# A nanobody against ribonuclease VapC

The nanobody covers a largely helical surface of the bacterial ribonuclease VapC, where hydrophobic side chains lie among polar and charged ones. Every structure and every effect on binding described here is a computational prediction, not an experimental measurement.

Target: MKYMDASALVPLIVAEPGSRLAQAWLLEDDHVVTWAWTRTEITSAIERRAREGALTRRQRRTVLDRLRSFAAGWDEVIDVLSVRARANAVLARHPLRAADAGQLGAALLVNEQLSDPLVFLCLDQRLSDAAEREGLGVADTGD

Starting nanobody: QVQLQESGGGLVQPGGSLRLSCAASGTILEFTLVGWYRQAPGKERELVASILNEDIKLYAESVEGRFTISRDNVKNTLYLQMNSLKPEDTAMYYCRDVFRNSWGQGTQVTVSS

Co-folded model of the target and the binder:
């Protein structure tokens, strides 16, 4: 079981830099935990690419169908108020954007129920550093 | 309900070739991460190859350069072309829809002289 941030999930839906690493993470352990809002963040990323002309109308449909297929298998944290409380606390300790703090807060909520540190997977080094400082496991990116 | 049906396994001599097929229903392979796994007797099941799209494929180190994964989106079928087969490739081969965590029943590949 691993927590996957939106940045780790987008490359599995839209082929881009980081797709090979994200695929390797998923194939190693296919039990994805994420947050209820993650799907909205990914949808935002898809629609932005479509508006910018980076996706054709057909490609946009394919990518949205891929998101639906993938998200059907996630375990999602849905206790938004508990996530918010933890997100607010991590913002006081780390220079994070609100969306990143939400992801980290959701992961910390799940981690409290585990005996071993939950692994937190993302492609953003600042967020990864914050996750590690909060006591979560992080991936070795190899370089 | 996802159904994955493997075929194309069999007995082959070392250095030979086989092409495995996996016909899918209840899922659209273009919209998922799909791959081949294998399990030799007494060993754990291991990844052989996976494909997200034509640009994003992964291979186990032991098969790279010898095996090729591909997908026909019109037929909704996954393939594994296995060349230069070795006795170590002897295993039951499984198709998997990773996003749905669904497995086929497997097809046996046996490489022996």
């Amino acid at each position: 079981m691993k927590y996957m941030d939106a940045s780790a999930l987008v490359p599995l839906i839209v082929a881009e830099p980081g797709s090979r690493l994200a695929q390797a993470w998923l194939l190693e352990d296919d039990h994805v935990v994420t947050w209820a809002w993650t799907r909205t963040e990914i949808t935002s990323a898809i629609e932005r690419r479509a508006r910018e002309g980076a996706l054709t109308r057909r490609q946009r449909r394919t990518v949205l169908d891929r998101l639906r297929s993938f998200a059907a298998g996630w375990d999602e944290v849905i206790d938004v108020l508990s996530v918010r409380a933890r997100a607010n606390a991590v913002l006081a300790r780390h220079p994070l954007r609100a969306a990143d703090a939400g992801q980290l807060g959701a992961a910390l909520l799940v981690n409290e129920q585990l005996s071993d540190p939950l692994v937190f997977l993302c492609l953003d080094q600042r967020l990864s550093d914050a996750a590690e400082r909060e006591g979560l496991g992080v991936a070795d990116t190899g370089d | 309900q996802v159904q994955l049906q493997e075929s194309g396994g069999g007995l082959v001599q070392p250095g030979g070739s086989l092409r495995l097929s996996c016909a899918a229903s209840g899922t659209i392979l273009e919209f998922t991460l799909v791959g081949w796994y294998r399990q030799a007797p007494g060993k754990e099941r291991e990844l052989v190859a996976s494909i997200l799209n034509e640009d994003i494929k992964l291979y186990a180190e032991s098969v790279e350069g010898r095996f090729t994964i591909s997908r026909d989106n019109v037929k909704n079928t996954l393939y594994l072309q296995m060349n230069s087969l070795k006795p170590e490739d002897t295993a039951m081969y499984y198709c998997r829809d990773v996003f749905r965590n669904s497995w086929g029943q497997g097809t046996q590949v046996t490489v022996s002289s």

Numbering is sequential along each chain, not by an antibody convention. Each variant makes one swap in the current lead, initially the starting nanobody.

## F31I

In CDR1, F31 rests against target T62 and D65. How does isoleucine compare?

Result: The variant scores above the start and becomes the current lead. I31 keeps D65 and trades T62 for R66, so a compact, branched side chain may fit this helix better.

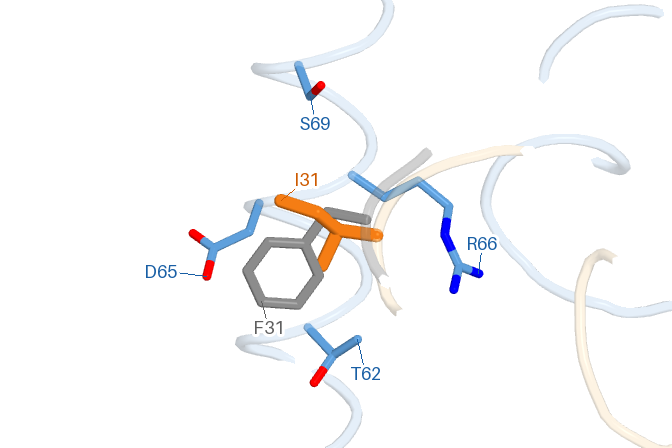
F31I beside target T62, D65 and R66, with the old side chain gray, the new one orange and target residues blue. These views use one predicted model apiece and draw its polar contacts as dashes; only those that persist from model to model count as bonds in the text.

## L33T

L33, in CDR1, lies against target Q23 and L27. What does a smaller, more polar threonine do?

Result: It ranks far worse and is dropped. The model finds no reliable binding arrangement, suggesting that leucine's hydrophobic reach matters.

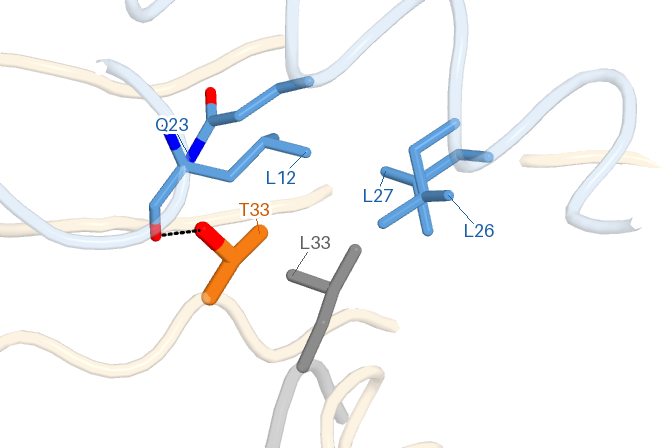
L33T near target Q23, L26 and L27.

## L58G

L58 of CDR2 touches target R20 and Q23. What happens without its side chain?

Result: A predicted loss leaves the lead unchanged. G58 makes no lasting contact, and the missing packing probably explains the cost.

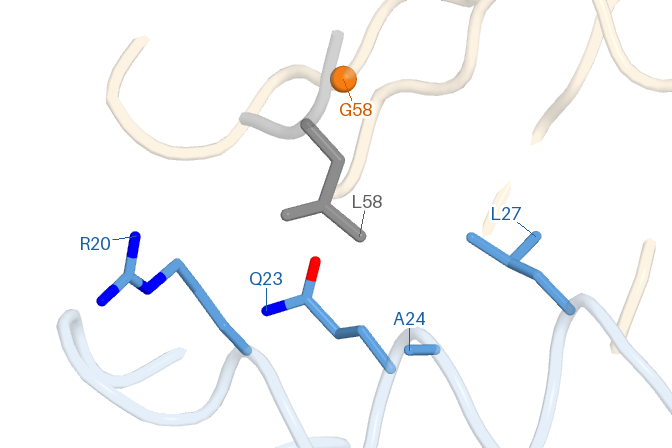
L58G near target R20, Q23 and A24.

## L52Y

L52, in CDR2, meets target L12. How does tyrosine fare?

Result: It scores far below the current lead and is set aside. No dependable complex emerges, perhaps because there is too little room for the ring.

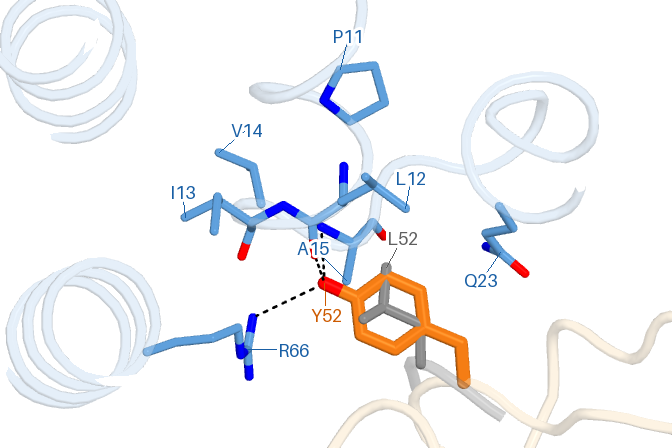
L52Y near target L12 and Q23.

## V98A

V98 of CDR3 sits against target L26 and L27. What follows from trimming it to alanine?

Result: The modelled interface deteriorates, so valine stays. A98 only grazes those leucines and target D30, and is probably too short to cover the hydrophobic patch.

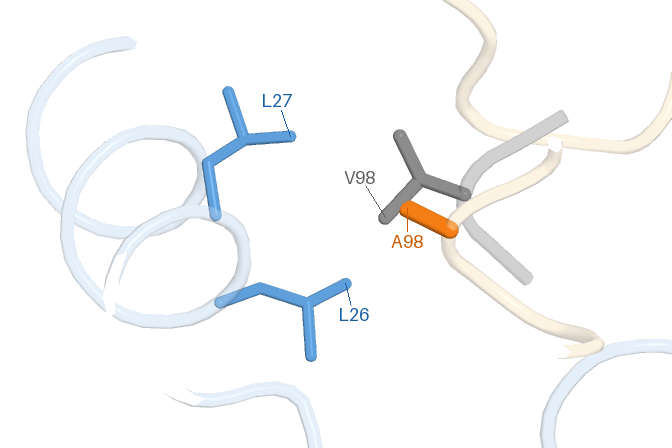
V98A beside target L26 and L27.

## L33K

Binder L33 contacts target Q23 and L27. How does a long, charged lysine compare?

Result: It ranks far worse and is discarded, with no trustworthy placement on the target. Together with threonine, this suggests a need for a sizeable nonpolar residue.

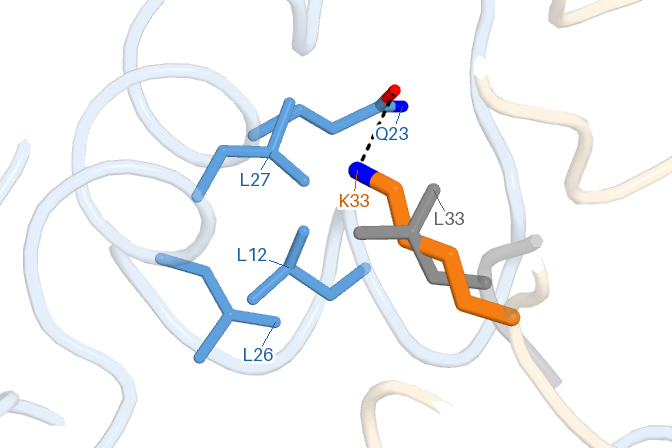
L33K near target Q23, L26 and L27.

## D55N

D55, in CDR2, has no persistent target contact. What does neutralizing it to asparagine do?

Result: The swap is computed to be unfavorable and is not kept. N55 also stays clear of the target, so contacts do not explain the loss.

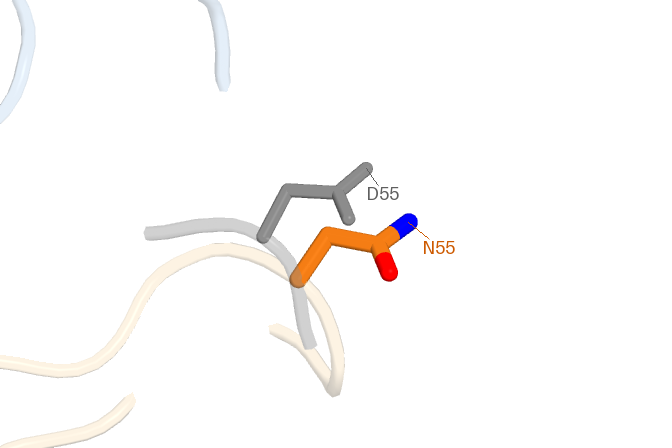
D55N, with no target residue close enough to draw.

## N53V

N53 of CDR2 just brushes A15 in a target loop. What does nonpolar valine change?

Result: A predicted gain makes this the current lead. V53 contacts target I13, A15 and R66, while binder L33 gains target L26, L52 gains Q23 and E54 gains A15. Valine likely suits this largely nonpolar spot and helps seat its neighbors.

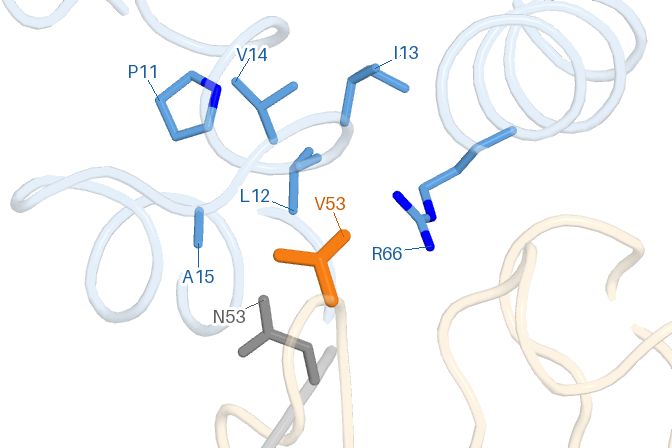
N53V near target I13, A15 and R66.

## S50A

S50, in CDR2, hydrogen-bonds to target Q23 and touches L27. What happens when alanine removes the hydroxyl?

Result: The variant scores far below the current lead and is dropped. A50 retains L27 but loses the hydrogen bond, and the nanobody shifts, rearranging contacts with target R66 and L12. The hydroxyl probably helps hold it in register.

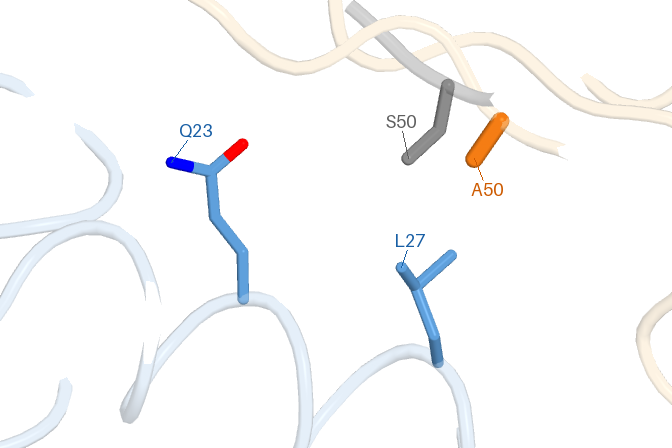
S50A beside target Q23 and L27.

## L52G

Binder L52 now touches target L12 and Q23. How does glycine fare?

Result: It ranks far better and becomes the current lead. G52 hardly meets Q23, but binder V53 moves from target R66 to L12, and binder I56 gains a backbone hydrogen bond to Q23. Removing bulk apparently lets the loop settle closer, consistent with the tyrosine outcome.

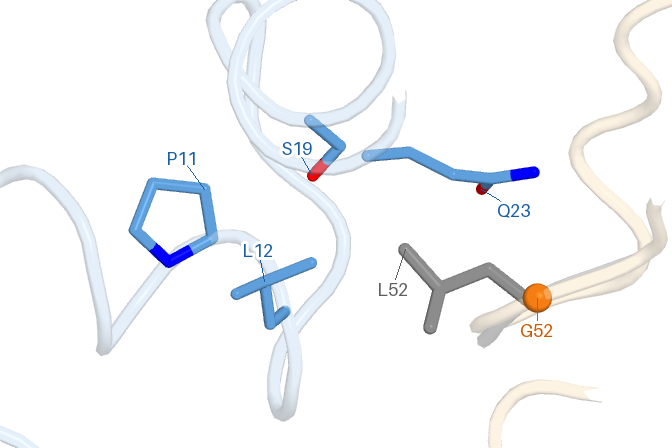
L52G near target L12 and Q23.

## E54L

E54, in CDR2, lies against target A15. What does hydrophobic leucine do here?

Result: A large predicted loss keeps glutamate in place. L54 still touches A15, while binder V53 loses target V14 and picks up R66. The loop may be displaced, though these modest changes hardly explain so large a drop.

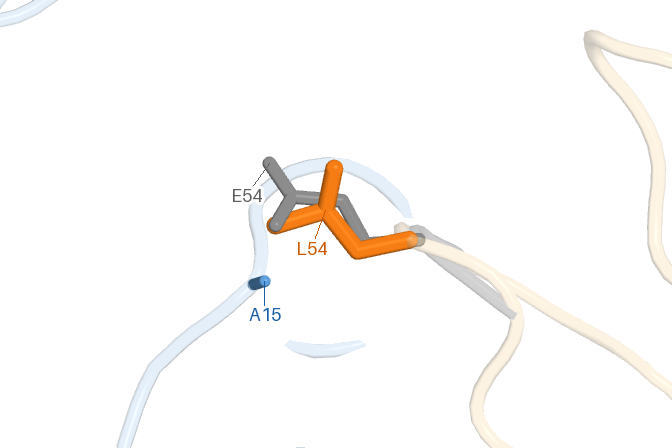
E54L beside target A15.

## N101Q

N101 of CDR3 makes no consistent target contact. How does the longer glutamine compare?

Result: It scores about level with the current lead and is not adopted. Q101 hydrogen-bonds to the backbone of target D30, which binder V98 now touches too. The new bond may merely replace one with water.

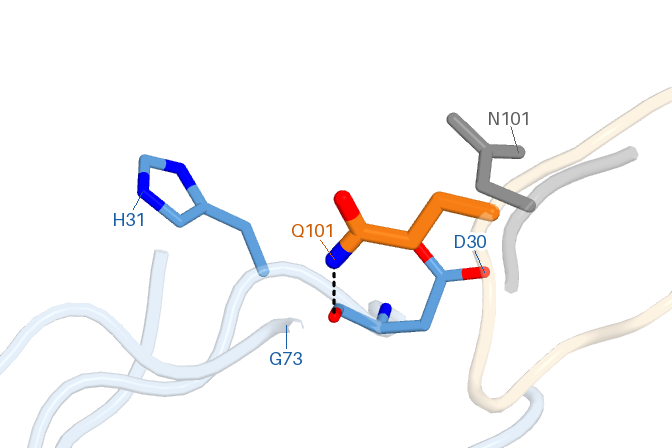
N101Q near target D30, H31 and G73.

## G52Q

Binder G52 only skims target Q23. What does glutamine bring?

Result: The modelled interface deteriorates sharply, and glycine stays. Q52 hydrogen-bonds to target Q23 and the S19 backbone, but binder V53 loses L12, S50 loses L27, and I56 loses its backbone bond to Q23. As with leucine and tyrosine, bulk seems to obstruct the neighbors.

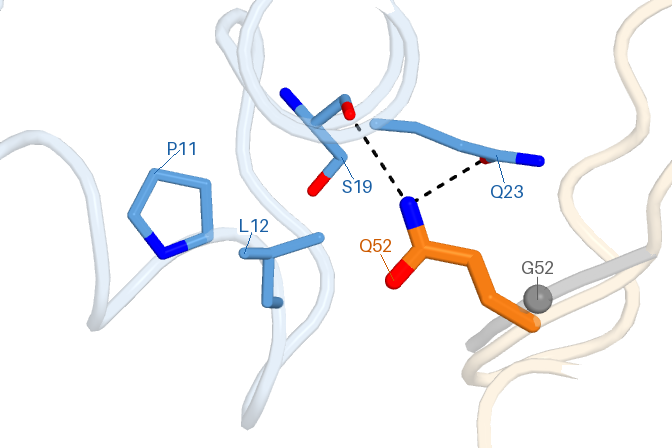
G52Q near target L12, S19 and Q23.

## I51P

I51, in CDR2, makes glancing contact with target Q23. What is the effect of proline?

Result: It ranks far worse and is discarded. P51 loses contact, binder L33 and S50 let go of Q23, and V53 leaves target A15. New hydrogen bonds from binder Y37 and V53 do not compensate. Proline, rigid and lacking a backbone NH, probably distorts the strand.

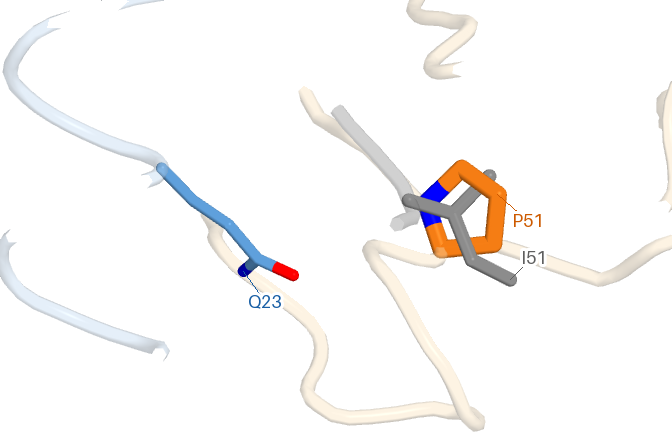
I51P near target Q23.

## F99E

F99 of CDR3 nestles against target L26 and F70. How does negatively charged glutamate fare?

Result: The swap is computed to be strongly unfavorable, so the lead stands. E99 keeps F70 and forms a salt bridge with target R66, but leaves L26. Binder E30 loses its backbone bond to R66, and V53 loses target L12. The charge pair seemingly cannot replace the ring's hydrophobic packing.

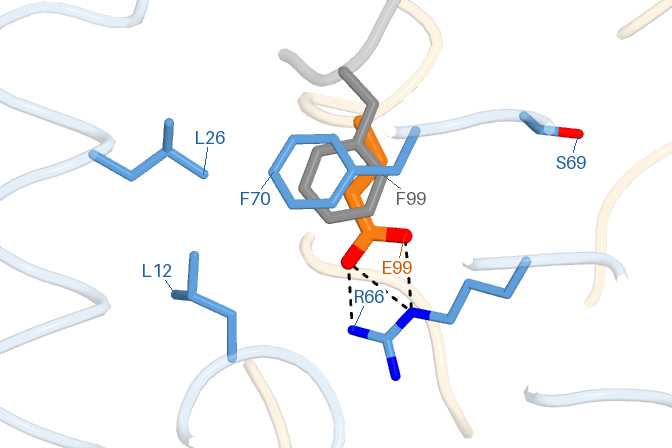
F99E near target L26, R66 and F70.

## V53D

Binder V53 contacts target L12, V14 and A15. What does aspartate do in its place?

Result: It scores far below the current lead and is not kept. D53 forms a salt bridge with target R66 and hydrogen-bonds to the A15 backbone, but gives up valine's nonpolar contacts. The bonds from binder E30 to R66 and S50 to Q23 also vanish. As with asparagine, a polar group appears poorly matched here.

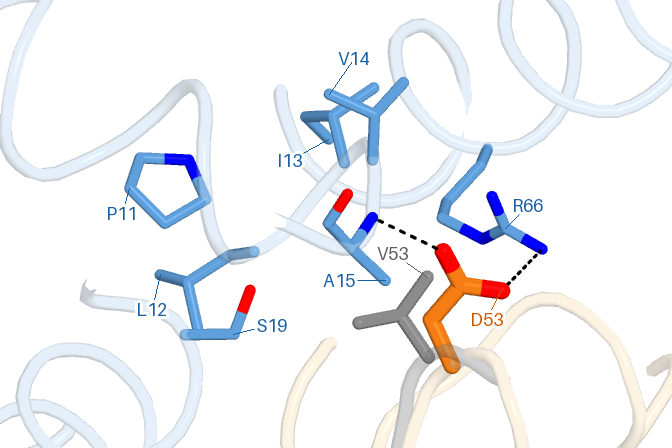
V53D near target L12, V14, A15 and R66.

## The final design

The best design combines F31I, N53V and L52G. It ranks far better than the start, with a confidently predicted interface.

Final nanobody: QVQLQESGGGLVQPGGSLRLSCAASGTILEITLVGWYRQAPGKERELVASIGVEDIKLYAESVEGRFTISRDNVKNTLYLQMNSLKPEDTAMYYCRDVFRNSWGQGTQVTVSS

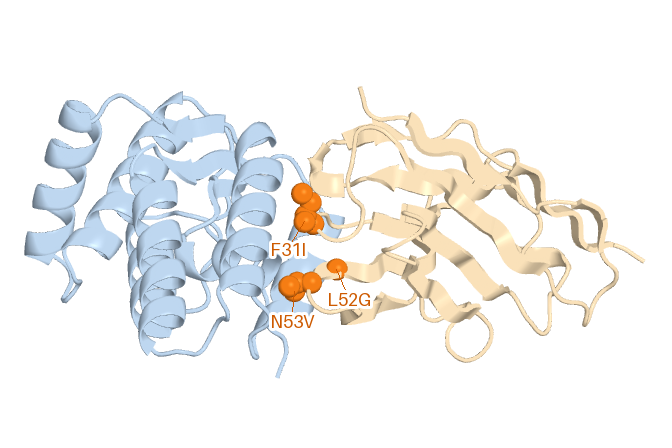
The final complex, with the target pale blue, the binder pale orange and the changed side chains as orange spheres.

## What this target wants

The predictions favor hydrophobic cover for target L26, L27 and F70, supplied by binder L33, V98 and F99. They also favor valine at binder position 53 against target L12, V14 and A15, isoleucine at 31 against D65 and R66, and leucine at 58 against Q23 and A24.

Target Q23 appears to be the polar anchor, hydrogen-bonding with binder S50 and, once position 52 is glycine, making a backbone bond with I56. Binder E30 and K57 add backbone bonds to target R66 and R20, and R96 forms a salt bridge with D30, though no swap tests those positions.

The models argue against bulk at binder position 52, proline at 51, charge at 33, 53 or 99, and trimming 50, 58 or 98. They also prefer E54 and D55 to the replacements tried, for unclear reasons. New hydrogen bonds and salt bridges bring no predicted benefit here when they displace the surrounding packing.